Mutating a nanobody against a motility quorum-sensing regulator

The target was a bacterial protein, the motility quorum-sensing regulator. Its binding site ran from a helical patch across neighboring strands and loops. All structures and effects on binding described here came from computer prediction, not from laboratory measurement.

Target sequence: MEKRTPHYHLDEVQAIVADENSRPFTVAALRGGLSLGLTEVEMRLVVLSLSRSDFYKSMTTHADHQLWQDVYHGETQDGVAVYIKITGYVDGRPPVIQFKAK

Starting nanobody: QVQLVETGGGLVQPGGSLRLSCTASGFTSSEYDDYWVRQAPGKGLEWLSEIDYDGTLISYADSVKGRFTISRDNAKNTLYLQMNSLQPDDTAVYFCAKQEDFEGEDEPSEEYWGQGTQVTVSS

Backbone model:
């Protein structure tokens, strides 16, 4: 399923990402950021700079039609386009963020 | 209960070597890629190396290529990182992680992290 509105509140996700004790990125996202020349700190800054206008779409996973993923199109400080995919958990666990070159 | 436990950290002089181990328990038979990641004081996490579930695909960050060697022993459920030619800049907490060998857009990756082990390189 797809929709044109965010499923998760971006400001709540950004609050978690702003907490330096959080671990929001997958290991694959950390590698994706490294391939773009970014540290994890710089990856956090890209997520923190997102706005509603960067939202692309929300979609459910193929395996679980109740699990929504919000896709944003962000930019690095050098203007490189990135995909950012945010998956939240219904039980209050932190979001899991995928991060890769667009 | 799924658990990853790192061991083998410690204090070493510049130019020295350490071997880190990460022992997995409570995992069912699944295809997981294994990773080493570190966090230096005051810095973010840095991906270092990965090895796929059967040991055939291995990658390194440029910062450690040629000095560090990742390996796994599936019979012992243990991941290793051999670290040679250690320098003060290698001082960090080292974490192992396991991630499911699937990166489909339709599904989040399942991943697990260890508690970390401290490595200090100092004269």

Residues are numbered sequentially along each chain, not by an antibody scheme. Initially, the nanobody's framework residues Leu45, Trp47 and Trp113 covered target Arg23, Leu30, Arg31, Leu34 and Glu40, while its Glu50 formed a salt bridge with target Arg31. Its Tyr35 rested on target Val27, and its acidic third binding loop, CDR3, reached across the strands. Each design was made from, and compared with, the best one so far, called the parent sequence.

The first design put methionine in place of Ala97, a CDR3 residue with no steady target contact. Predicted binding was reduced, and the parent sequence stayed. No reliable pose emerged, so contacts could not explain the loss, though the larger side chain may have lacked room.

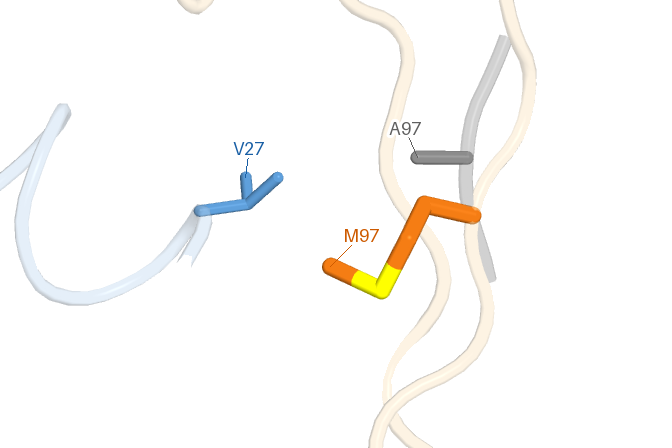
Methionine in place of Ala97 near target Val27, with the old side chain gray, the new one orange and the target blue. Each close-up shows one of several predicted models, with close polar atoms joined by dashes; the text follows the consensus of the predictions, so the two can differ.

Next came tyrosine in place of Gln99, leucine in place of Glu107 and glutamine in place of Pro108. Gln99 had hydrogen-bonded to the backbone of target Ala28, Glu107 had grazed target Thr61, Ala63 and Gln69, and Pro108 had rested on target Leu67 and Thr87. Predicted binding was about unchanged, and the mutations were dropped. The pose was too uncertain to interpret.

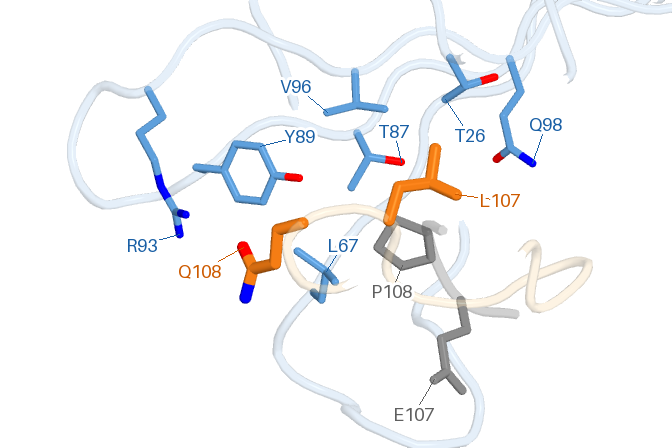
Glutamine in place of Pro108 and leucine in place of Glu107, overlaid on the parent's pose near target Leu67, Thr87 and Tyr89.

In the framework, methionine went in place of Ser59, which had hydrogen-bonded to target Arg31. The design was roughly level by the score and was not kept. Methionine only brushed that arginine, suggesting that the serine's bond was dispensable.

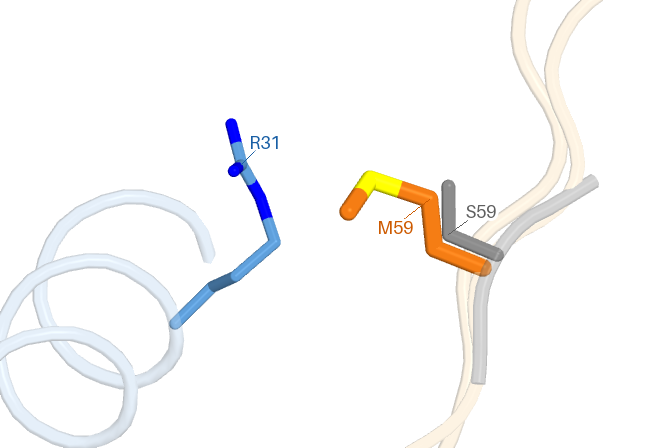
Methionine in place of Ser59, beside target Arg31.

Glutamine in place of Glu103 removed a charge that had lightly touched target Ala28 and Gln98. The modelled interaction held about steady, so the parent sequence remained. The glutamine had no lasting contact, and the pose shifted: among other changes, binder Asp106 gained a salt bridge to target Lys57 while binder Pro108 left target Thr87. Gains and losses may have cancelled.

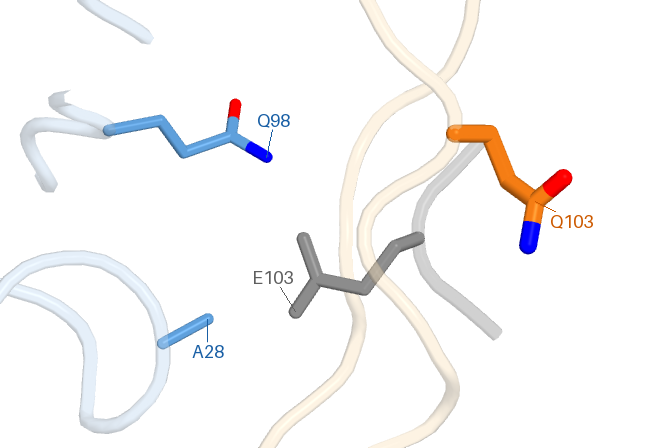
Glutamine in place of Glu103, with target Ala28 and Gln98.

Asparagine went in place of Asp106, which had lain against target Thr61 and His62. Predicted binding improved, and this became the parent sequence. Asn106 leaned on target Met59 and hydrogen-bonded through its backbone to target Gln69. Because asparagine is nearly the same size as aspartate, losing the negative charge was the likely benefit.

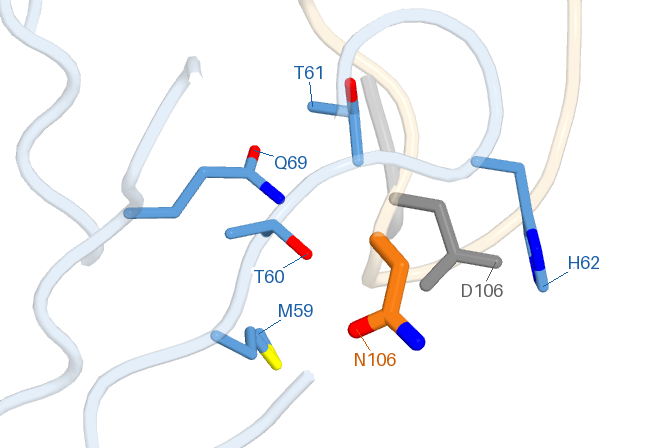
Asparagine in place of Asp106, among target Met59, Thr61, His62 and Gln69.

Another design had glutamate in place of Gln99, which now only skimmed target Ala28. With predicted binding essentially unchanged, it was set aside. Glutamate made the same faint contact, apparently too peripheral for its charge to matter.

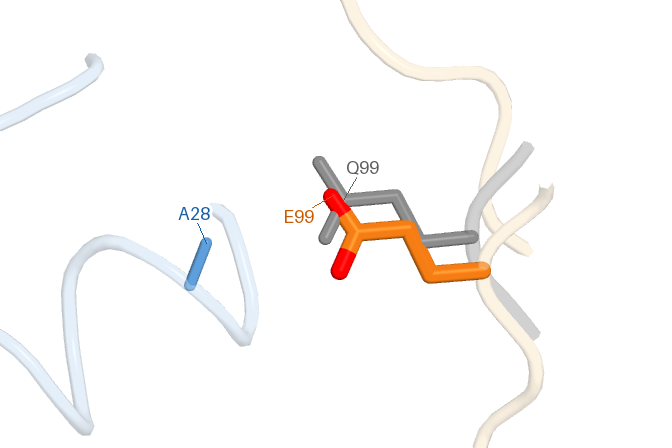
Glutamate in place of Gln99, near target Ala28.

Proline went in place of Ser109, which had grazed target Thr26, Tyr89 and Gln98. The modelled interaction got stronger, and the mutation was carried forward. Proline merely brushed target Gln98, so contacts did not explain the gain. Its ring restricts the backbone and may have steadied a useful loop shape.

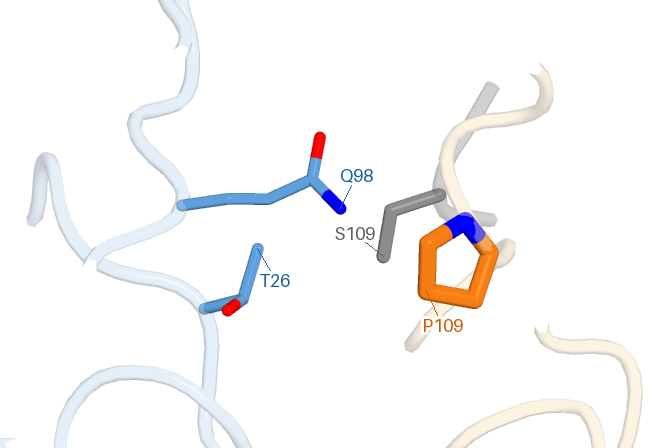
Proline in place of Ser109, with target Thr26 and Gln98.

Glutamate in place of Gln99 was tried on this new parent, where the glutamine lightly touched target Thr26, Val27 and Ala28. The mutation was computed to be about neutral and was not retained. Those light contacts persisted, and none offered a positive partner for the acid.

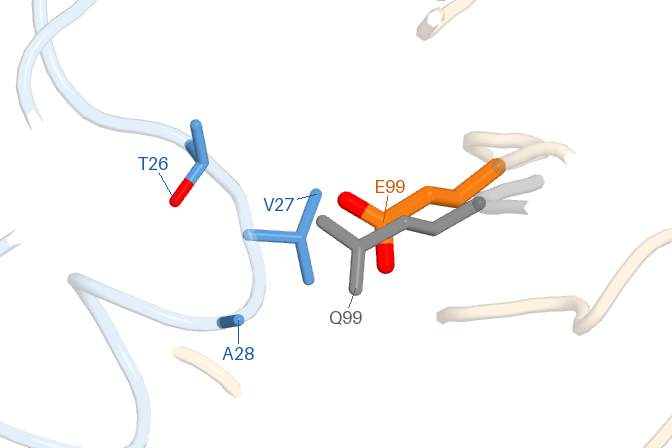
Glutamate in place of Gln99, beside target Thr26, Val27 and Ala28.

One design combined isoleucine in place of Gln99, aspartate in place of Glu103 and leucine in place of Glu111. Gln99 had only its light contacts and Glu103 no steady ones, while Glu111 lay against target Thr26 and hydrogen-bonded to the backbone of target Val27. Predicted binding was sharply reduced, and the design was discarded. There was no dependable pose. Leucine's side chain cannot make the glutamate's hydrogen bond, a plausible cause, but no mutation could be blamed individually.

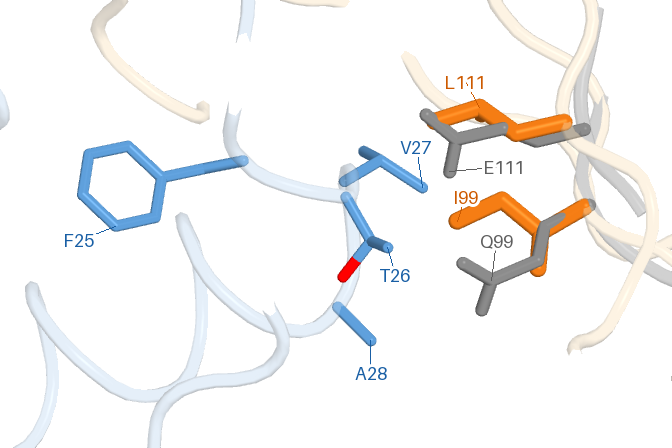
Leucine in place of Glu111 and isoleucine in place of Gln99, overlaid on the parent's pose near target Thr26, Val27 and Ala28.

Aspartate in place of Glu107 shortened a residue that pressed on target Thr61 and His62 and hydrogen-bonded to the target backbone at His62 and Ala63. Predicted binding was much the same, leaving the parent sequence in place. Aspartate preserved these contacts, so either acid apparently could reach.

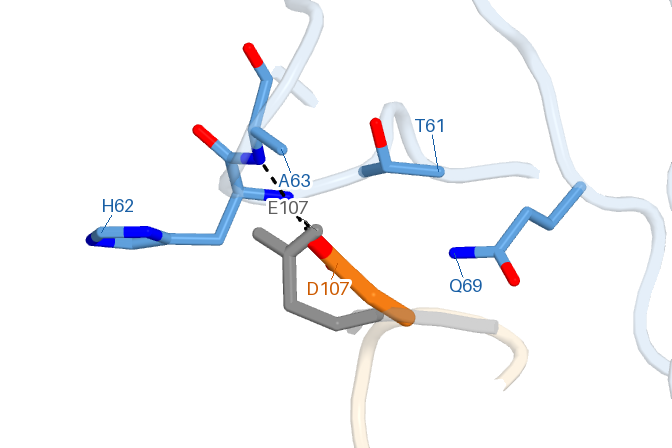
Aspartate in place of Glu107, with target Thr61, His62 and Ala63.

Alanine then went in place of Pro108, by now only loosely touching target Thr61, Gln69, Thr87, Tyr89 and Gln98. Superior by the score, this design became the parent sequence. Alanine's own contacts were also light, but its neighbors rearranged. Binder Asn106 gained a backbone-to-backbone hydrogen bond with target His62, and its backbone bond to target Gln69 passed to binder Glu107. Binder Gln99 regained its bond to target Ala28. Removing the ring probably let the loop settle differently.

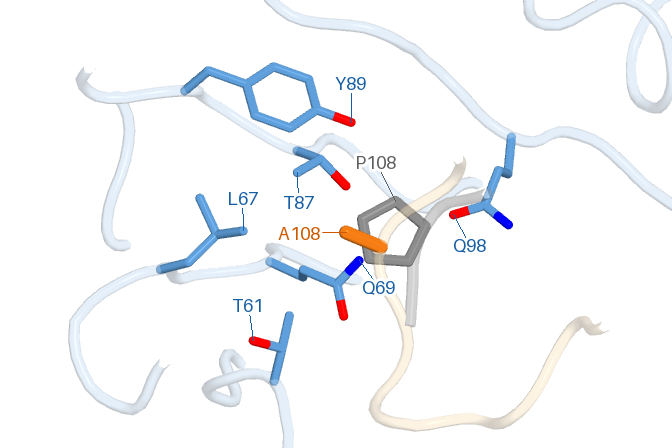
Alanine in place of Pro108, among target Thr61, Leu67, Gln69, Thr87 and Tyr89.

The following design carried lysine in place of Glu31, glutamate in place of Gln99 and tyrosine in place of Gly104. Glu31, in CDR1, had no steady contact, Gln99 rested on target Val27 and bonded to target Ala28, and Gly104 grazed target Lys85. The combination was computed to be favorable, and all three entered the parent sequence. Binder Lys31 made no steady contact and Glu99 only light ones, but Tyr104 settled against target His62. Binder Glu107 gained hydrogen bonds to that histidine and the backbone of target Ala63. A closer fit around the histidine may explain the gain, though the tyrosine was never tested alone.

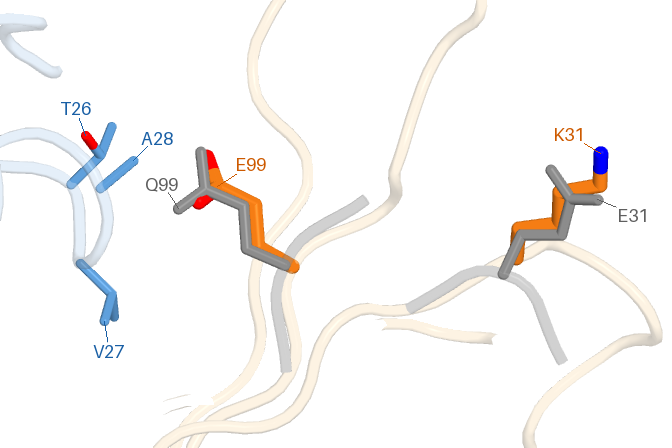
Glutamate in place of Gln99 and lysine in place of Glu31, with target Thr26, Val27 and Ala28.

Aspartate went in place of Pro109, which now nestled among target Thr26, Thr87, Val96 and Gln98, its backbone hydrogen-bonded to target Tyr89. The modelled interaction got far weaker, and proline stayed. Aspartate retained only the contact with target Thr26, and binder Glu107 lost its bond to target His62. A charged, more flexible residue probably suited neither this uncharged patch nor the loop's shape.

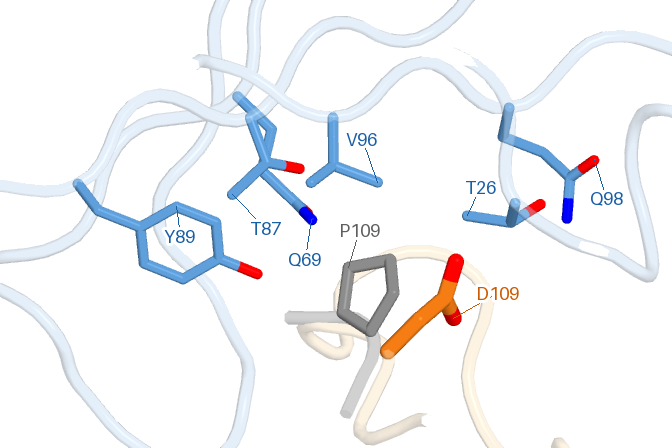
Aspartate in place of Pro109, among target Thr26, Thr87, Tyr89, Val96 and Gln98.

Aspartate in place of Asn106, proline in place of Ala108 and valine in place of Glu110 came together. The old residues had, respectively, held target His62, rested on target Tyr89 and formed a salt bridge with target Arg93. The design was inferior by the score and was dropped. Asp106 still met the histidine and Pro108 lay on target Thr61 and Thr87, but valine lost the salt bridge. Undoing two earlier gains and removing that charge pair could each have contributed.

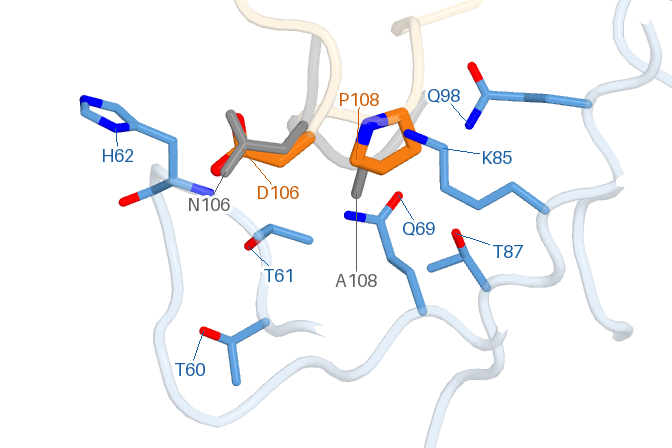
Aspartate in place of Asn106 and proline in place of Ala108, near target Thr61, His62, Gln69 and Thr87.

Glutamate in place of Asn106 altered the same partner of target His62, this time alone. Predicted binding was reduced, so asparagine remained. The backbone bond survived, but the new acid sat near target Glu2, and binder Glu107 lost its bonds to target His62 and Ala63. Repulsion was a plausible cause, consistent with aspartate also trailing asparagine here.

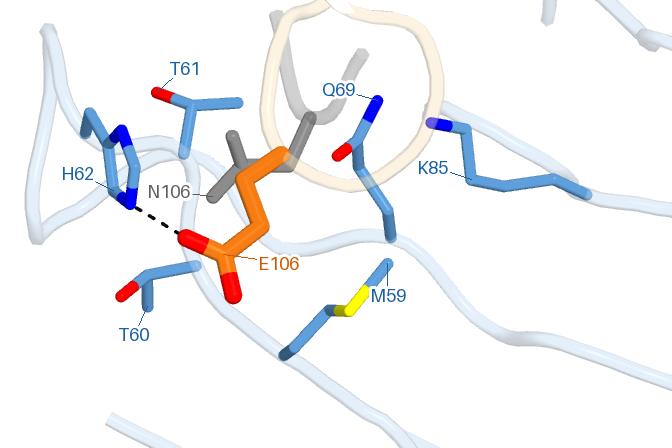
Glutamate in place of Asn106, with target Met59, Thr61, His62 and Gln69.

Glutamine went in place of Glu111, which still lay on target Thr26 and bonded to the backbone of target Val27. The modelled interaction was about as strong as before, and the parent sequence stood. Glutamine kept both contacts, suggesting that hydrogen bonding mattered here more than charge.

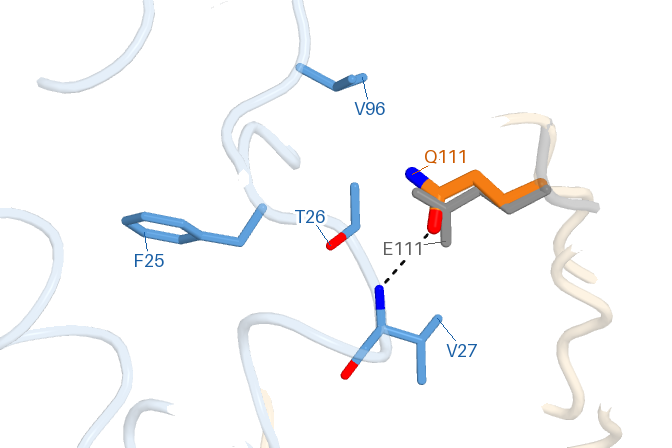
Glutamine in place of Glu111, beside target Thr26 and Val27.

The best design overall had lysine in place of Glu31, glutamate in place of Gln99, tyrosine in place of Gly104, asparagine in place of Asp106, alanine in place of Pro108 and proline in place of Ser109. Its predicted binding was greatly improved over the start, and its interface was modelled with confidence.

Final nanobody: QVQLVETGGGLVQPGGSLRLSCTASGFTSSKYDDYWVRQAPGKGLEWLSEIDYDGTLISYADSVKGRFTISRDNAKNTLYLQMNSLQPDDTAVYFCAKEEDFEYENEAPEEYWGQGTQVTVSS

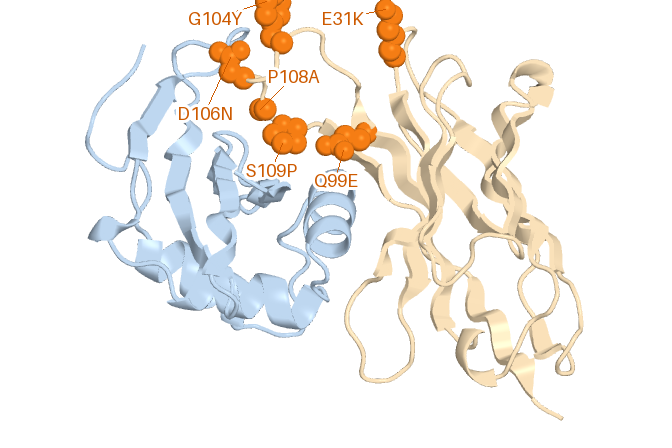
The whole final complex, with the target pale blue, the nanobody pale orange and side chains that differ from the start as orange spheres.

Against this target, the predictions favored a binder that covered the helical patch with hydrophobic and aromatic side chains, here Tyr35, Leu45, Trp47 and Trp113, although these were never varied. Binder acids at 50 and 110 paired with target Arg31 and Arg93.

In CDR3, they favored neutral asparagine at 106, small alanine at 108 and proline at 109, which together spanned the surface from target His62 to Val96. Either acid served at binder position 107 when compared, as did glutamate or glutamine at 111, while tyrosine at 104 was supported only as part of a combination. The things to avoid, by these predictions, were negative charge at 106 or 109, proline at 108, methionine at 97 and, less certainly, nonpolar side chains at 110 or 111.